# Designing a minibinder for an Ig-like domain of MuSK

The target is an immunoglobulin-like domain of rat muscle, skeletal receptor tyrosine protein kinase (MuSK), a receptor that helps organize the neuromuscular junction.

Target sequence: ARILRAPESHNVTFGSFVTLRCTAIGMPVPTISWIENGNAVSSGSIQENVKDRVIDSRLQLFITKPGLYTCIATNKHGEKFSTAKAAATVS

The binding site spans several strands and their adjoining loops. Target residues F14, F17 and F62 offer an aromatic surface, while a small, polar stretch from S42 to S45 lies alongside, near Q47 and Q60.

The binder is a helical protein of 63 residues that meets this site with its first and third helices.

Starting binder sequence: SIEEDNRPVLNILKGVLREMGFPDKYEEHSKEVERLAKEAKSSEEFMAKAQAFMLSVYRRLKQ

Folding the sequences together gives this model.
């Protein structure tokens, strides 16, 4: 599994809505998981679209504190994966 | 429907309210964001009003 589009970091004010995007390709199409500071995302909404061998995952968040978000693209059996990270910071 | 379109954001905000540490007020706050989601005429209106409400909750936490 290979990440085609990594999420971008954001610096926002308290109470901003942010959407992080991650796109991955593989044969068969990979799965995408989101991690917040090493844990499952506590408050977020995920929307995914699959076309051909590409999965596009979008994580919508309401930012109240800094966080590090990791997109994990894994093959069908979880044996291999690629990761990309983005920070949400609050100013 | 607009109400259905607002459900993902509503669920985000309920989760944030749970984390903010007002357990005695969680039901009250949750009902208010639910009301905003139902009454808003657009997703933009819901998000703007909900953001203002969430800020007011946060400020009360800081007191």
């Amino acid at each position: 599994a290979r990440i085609l589009r990594a999420p971008e970091s954001h610096n926002v004010t308290f109470g901003s809505f942010v959407t992080l995007r991650c796109t991955a390709i593989g044969m068969p199409v990979p799965t995408i998981s989101w991690i917040e500071n090493g844990n499952a995302v506590s408050s977020g909404s995920i929307q995914e679209n699959v076309k051909d061998r590409v999965i596009d995952s979008r994580l919508q968040l309401f930012i109240t504190k800094p966080g590090l978000y990791t997109c994990i693209a894994t093959n069908k059996h979880g044996e291999k994966f690629s990761t990309a990270k983005a920070a949400a910071t609050v100013s | 429907s607009i109400e259905e379109d607002n459900r993902p954001v509503l669920n985000i905000l309920k989760g944030v309210l749970r984390e903010m540490g007002f357990p005695d007020k969680y039901e009250e706050h949750s009902k208010e964001v639910e009301r905003l989601a139902k009454e808003a005429k657009s997703s933009e209106e819901f998000m703007a009003k909900a953001q203002a409400f969430m800020l007011s909750v946060y400020r009360r936490l800081k007191q």

All structures and binding outcomes here come from computation, not measurement. Each variant is built on and compared with the baseline, meaning the best design so far.

## The binding helices

What happens when the binder receives I12S and M47V together? The modelled interface deteriorates sharply. In the starting design, I12 on helix 1 rests against target G44, S45, Q60 and F62, and M47 on helix 3 lies against target F17. The variant cannot be placed reliably on the target. Both edits shorten a hydrophobic side chain, so lost packing is a plausible cause, but their effects cannot be separated. Neither is kept.

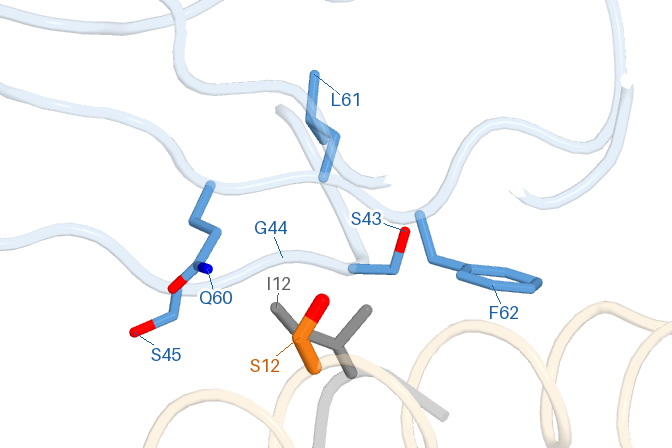
Binder edit I12S, with the old side chain gray, the new one orange, and target residues, including G44, S45, Q60 and F62, blue. Only one of the repeated predictions is pictured each time, with dashes for its possible hydrogen bonds; the text follows the consensus of the predictions, so the two can differ.

How does N11D, on helix 1, affect the design? This variant is predicted to bind more weakly, so the starting design remains the baseline. Aspartate adds a negative charge with little change in size. Neither side chain makes a lasting contact with the target in this pose, which leaves the loss unexplained.

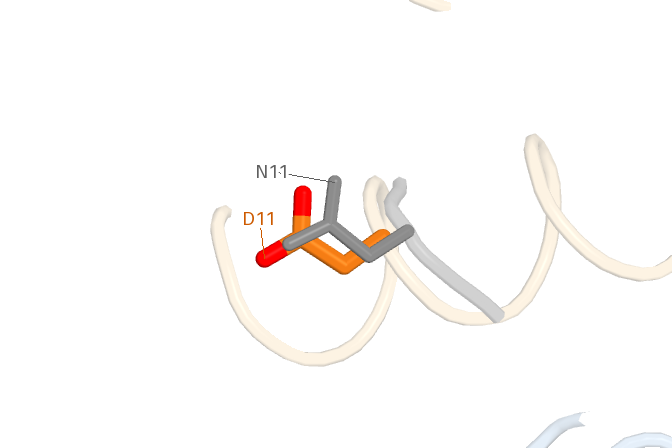
Binder edit N11D, with no target residue near enough to draw.

## Helix 2, behind the interface

What comes of reversing a charge with E34R? The modelled interface improves greatly, and E34R is carried forward. Neither glutamate nor arginine holds a contact with the target here, yet the contacts of helix 1 shift. Binder P8 now meets target Q60, and binder N11 rests against target S45 and hydrogen-bonds to it. Meanwhile, binder I12 leaves target S45, and binder L13 leaves target F17 and F62. The effect appears indirect, perhaps acting through overall charge or the way the helices sit together.

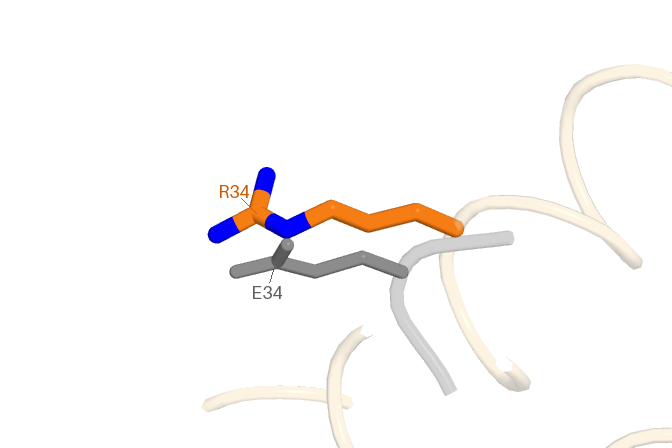
Binder edit E34R, with the old binder laid onto the new pose and no target residue near enough to draw.

What does K38R do, a turn further along the helix? Predicted binding is essentially unchanged, and the edit is not kept. Lysine and arginine are both positive, and neither engages the target steadily from this position.

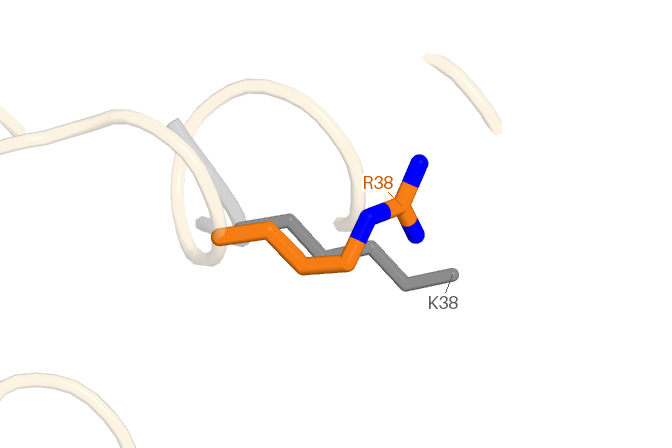
Binder edit K38R, with no target residue within drawing distance.

## Around the target's aromatic rings

How does the design respond to A50F on helix 3? It is predicted to bind much more weakly, so alanine stays. Both side chains lie against target F17. With phenylalanine, binder Q51 and L55 gain contacts with target G15, but helix 1 loses ground: binder P8, V9 and N11 give up their respective packing against target Q60, packing against target F17 and hydrogen bond to target S45. The bulky ring probably crowds a space suited to a methyl group and tilts the binder.

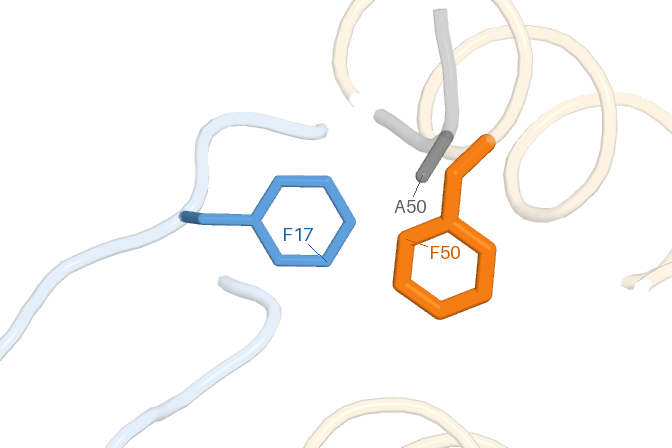
Binder edit A50F beside target F17.

What follows from pairing V9M with R18Q on helix 1? The modelled interface deteriorates, and the baseline stands. Methionine touches target F17 as valine does, while glutamine loses the hydrogen bond that binder R18 makes to the backbone of target S42. Binder I12 also separates from target L61, and binder A50 from target F17. Either extra bulk beside the ring or the missing hydrogen bond could be responsible.

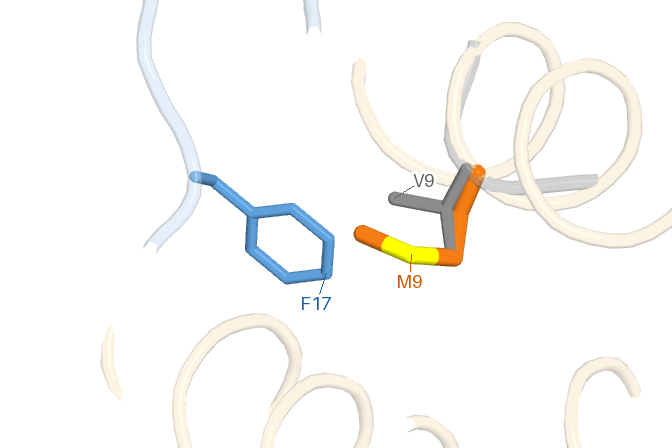
Binder edit V9M beside target F17.

Where do E19Y on helix 1 and L55S on helix 3 leave the design? Predicted binding is far weaker, and both edits are dropped. Binder E19 hydrogen-bonds to target S43, whereas tyrosine leans on target S42. Binder L55 covers target F14, whereas serine only grazes target G15 and F62. Binder R59 now reaches target F14, but may be a poor substitute for leucine's hydrophobic surface. Either edit, or both, could account for the loss.

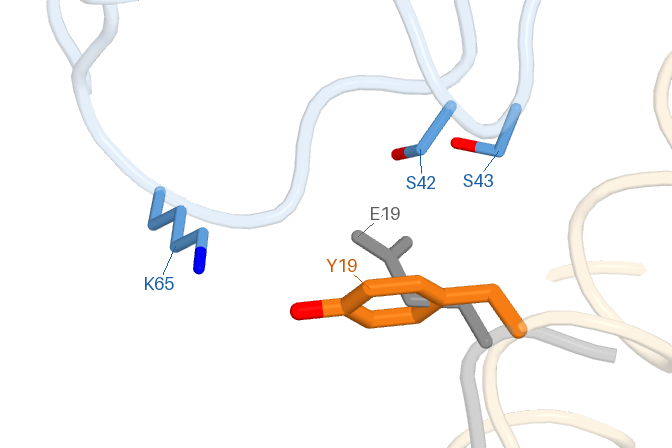
Binder edit E19Y with target S42, S43 and K65.

## The target's serine-rich loop and the binder's periphery

What is the effect of G15S on the binder's first helix? The variant is predicted to bind about as tightly as the baseline and is not adopted. Glycine only brushes target S42 and S43. Serine sits against target S43 and hydrogen-bonds to the backbone of target G44, while binder E19 gains a hydrogen bond to target S42. These polar contacts may do little more than replace bonds to water.

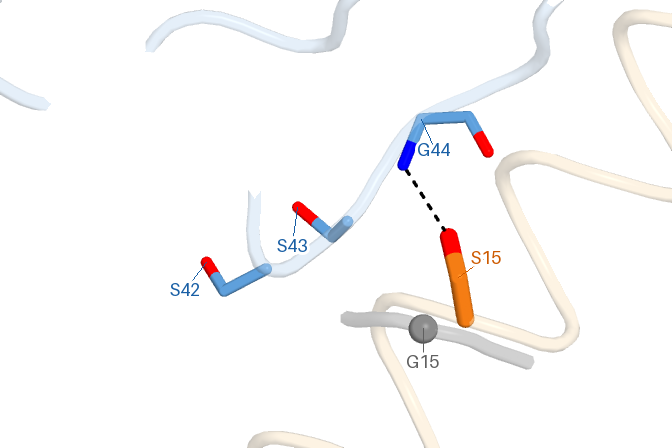
Binder edit G15S with target S42, S43 and G44.

How does D24E, on helix 2, compare with the baseline? The modelled interface holds steady, and D24 stays. The edit lengthens the side chain by one carbon and preserves its charge, at a position with no persistent target contact before or after.

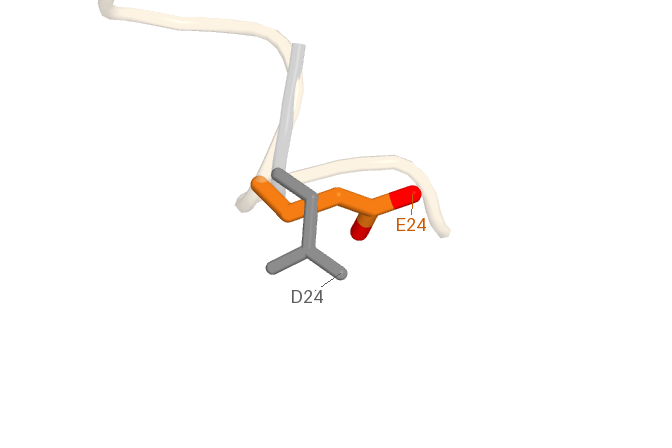
Binder edit D24E, with no target residue close enough to show.

What happens with V16N and E19S together on helix 1? The pair is predicted to bind much more weakly and is set aside. Binder V16 lies against target F62, but asparagine instead hydrogen-bonds to target S43. At binder position 19, serine loses glutamate's hydrogen bond to that same target residue. On helix 3, A50 loses contact with target F17, and Q51 loses its packing against target S16 and its hydrogen bond to the backbone of target F17. Giving up nonpolar contact with an aromatic ring is a likely cost, though this pair does not isolate it.

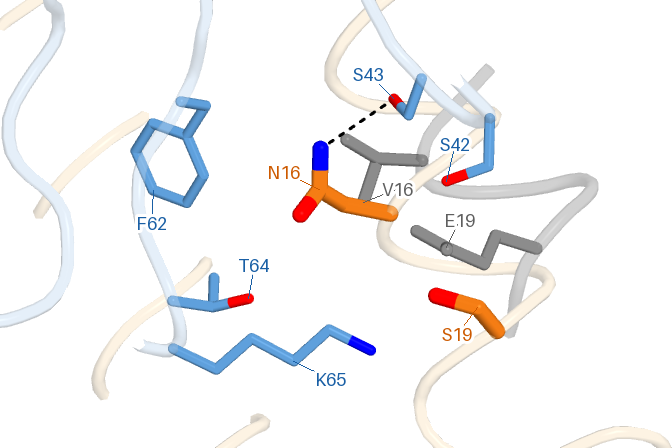
Binder edits V16N and E19S, with target residues including S42, S43 and F62.

And what of V16S on its own? The modelled interface deteriorates severely, so valine remains. Serine gives up target F62 and only skims target S43. The same helix 3 contacts disappear, and new hydrogen bonds from binder E19 to target S42 and from binder Q51 to the backbone of target G15 do not compensate. This single edit ties the loss to binder position 16 and suggests that target F62 needs a hydrophobic partner there.

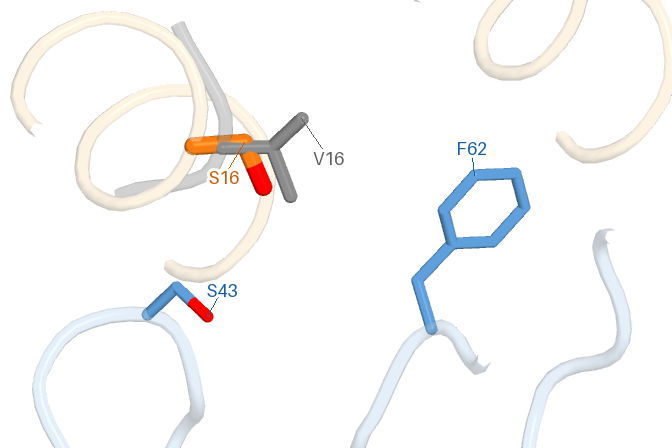
Binder edit V16S with target S43 and F62.

## Helix 1 along the target's strands and loop

What results from combining P8A with N11D? The variant is predicted to bind more tightly, and both edits join E34R in the baseline. Binder P8 presses against target Q47 and Q60, while alanine makes only light contact in that area. Binder D11 preserves asparagine's packing and hydrogen bond with target S45. On helix 3, Q51 moves its backbone hydrogen bond from target F17 to target G15 and leaves target S16, and A50 leaves target F17.

These contacts offer no clear reason for the gain. Alanine generally suits a helix better than proline, and aspartate may suit a pose in which it can reach target S45. N11D alone was unfavorable, but on an earlier baseline without that contact, so neither edit can take sole credit.

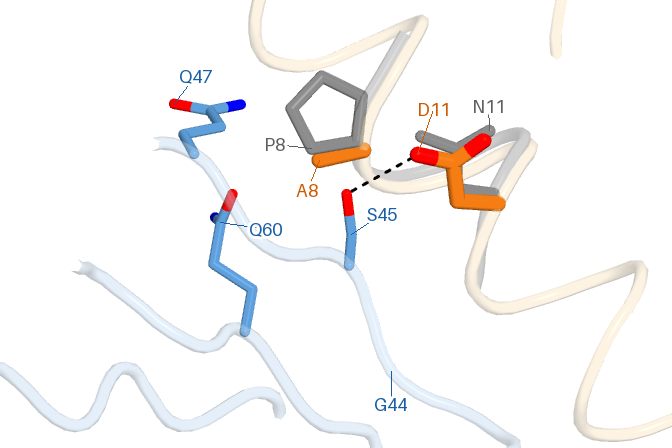
Binder edits N11D and P8A with target G44, S45, Q47 and Q60.

How does the binder fare with R18N? Its predicted binding hardly changes, and the edit is not retained. In this baseline, binder R18 only grazes target S42, and asparagine has no steady contact, so there seems to be little to lose.

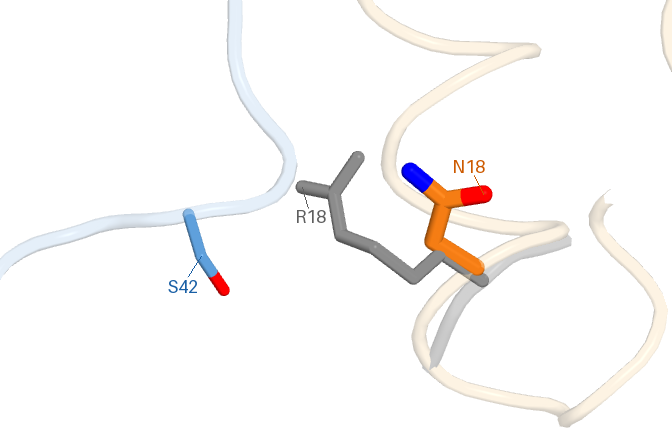
Binder edit R18N near target S42.

## The center and rim of the interface

What do I12Y and R18E do together? The modelled interface deteriorates drastically, and neither edit is kept. Binder I12 nestles among target F17, G44, Q60 and L61, while binder R18 just reaches target S42. The variant has no dependable pose from which to read new contacts. Tyrosine may be too large and rigid for the space, although the charge reversal at binder position 18 could also contribute.

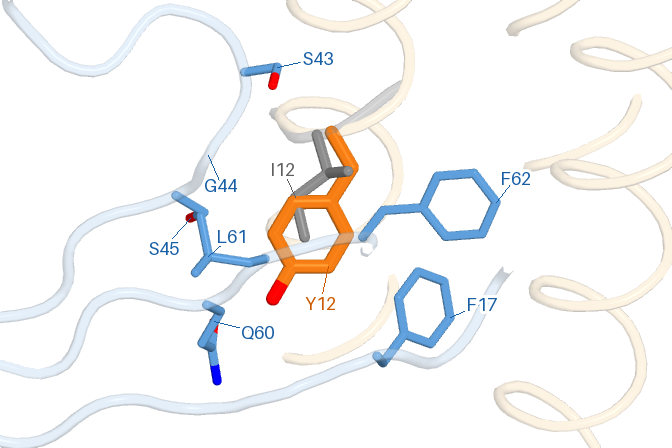
Binder edit I12Y, with target residues including F17, G44, Q60 and L61.

How does V9L on helix 1 work out alongside L55N on helix 3? This variant is predicted to bind far more weakly and is discarded. In the baseline, binder V9 meets target F17 and binder L55 meets target F14, but after the edits the binder's placement is uncertain. Leucine may crowd one ring, and polar asparagine may cover the other poorly. Both ideas fit the earlier variants containing V9M and L55S, though neither position is ever edited alone.

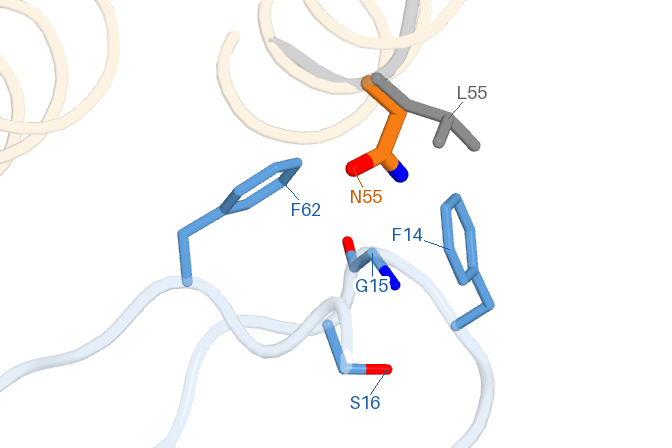
Binder edit L55N, with the variant laid onto the earlier design's pose beside target F14, G15, S16 and F62.

What does E4N bring at the start of helix 1? The modelled interface is much the same, so E4 stays. Glutamate makes only glancing contact with target Q47, and asparagine makes no lasting one. That peripheral contact appears to matter little.

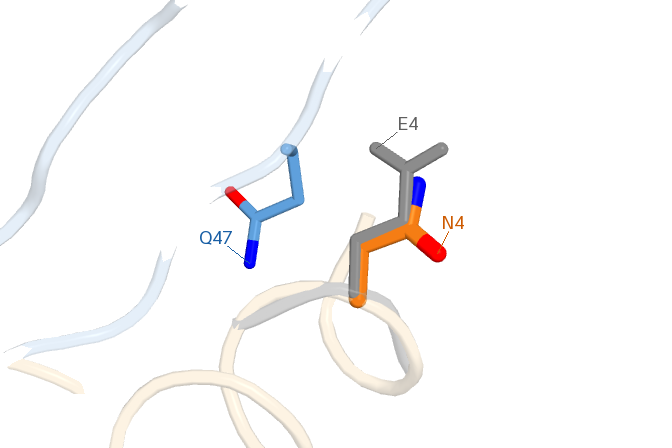
Binder edit E4N near target Q47.

How do I12M and V16I compare with the baseline? Predicted binding is about equal, and the baseline is retained. Methionine keeps the contacts of binder I12 with target F17, G44, Q60 and L61 and adds target F62. Isoleucine at binder position 16 lies against target F62 as valine does. Both remain hydrophobic, and methionine's flexibility probably helps it fit.

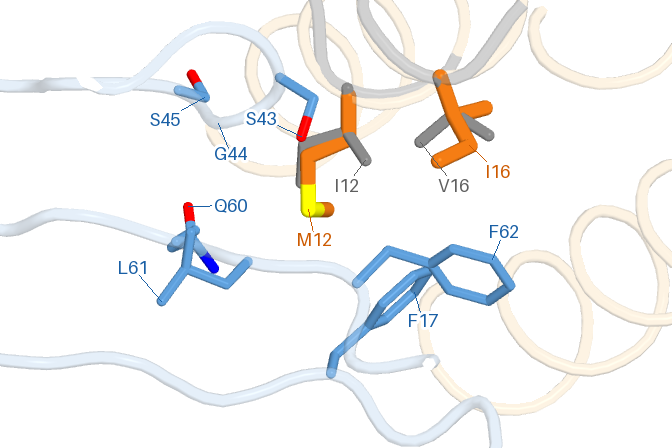
Binder edits I12M and V16I, with target residues including F17, G44, Q60, L61 and F62.

## The whole interface

The best design carries P8A, N11D and E34R. It is predicted to bind much more tightly than the starting design, and its interface is modelled with confidence.

Final binder sequence: SIEEDNRAVLDILKGVLREMGFPDKYEEHSKEVRRLAKEAKSSEEFMAKAQAFMLSVYRRLKQ

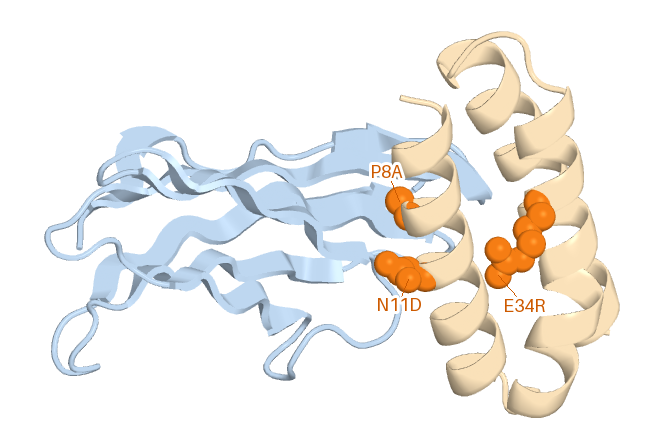
The final complex, with the target pale blue, the binder pale orange, and the side chains changed by P8A, N11D and E34R as orange spheres.

The predictions favor a binder that covers the target's aromatic rings with closely fitting hydrophobic side chains. From helix 1, V9 and I12 meet target F17, and V16 meets target F62. From helix 3, M47 and M54 meet target F17, M54 and Y58 meet target F62, and L55 and Y58 meet target F14. The clearest evidence is for an aliphatic side chain at binder position 16, and methionine at 12 with isoleucine at 16 is a tolerated alternative.

Around this core, the favored design places hydrogen-bonding side chains: binder D11 against target S45, and binder Q51 against the backbone of target G15. The predictions also favor alanine at binder position 8 in combination with D11, and arginine at 34, which has no steady target contact. Extra hydrogen bonds to the serine-rich loop bring no evident gain.

The predictions argue against a polar side chain at binder position 16 or a bulky ring at 50. With less certainty, because the edits come in pairs, they also disfavor a small polar or large aromatic residue at 12, a larger one at 9, a shorter one at 47, a polar one at 55, and the loss of glutamate at 19.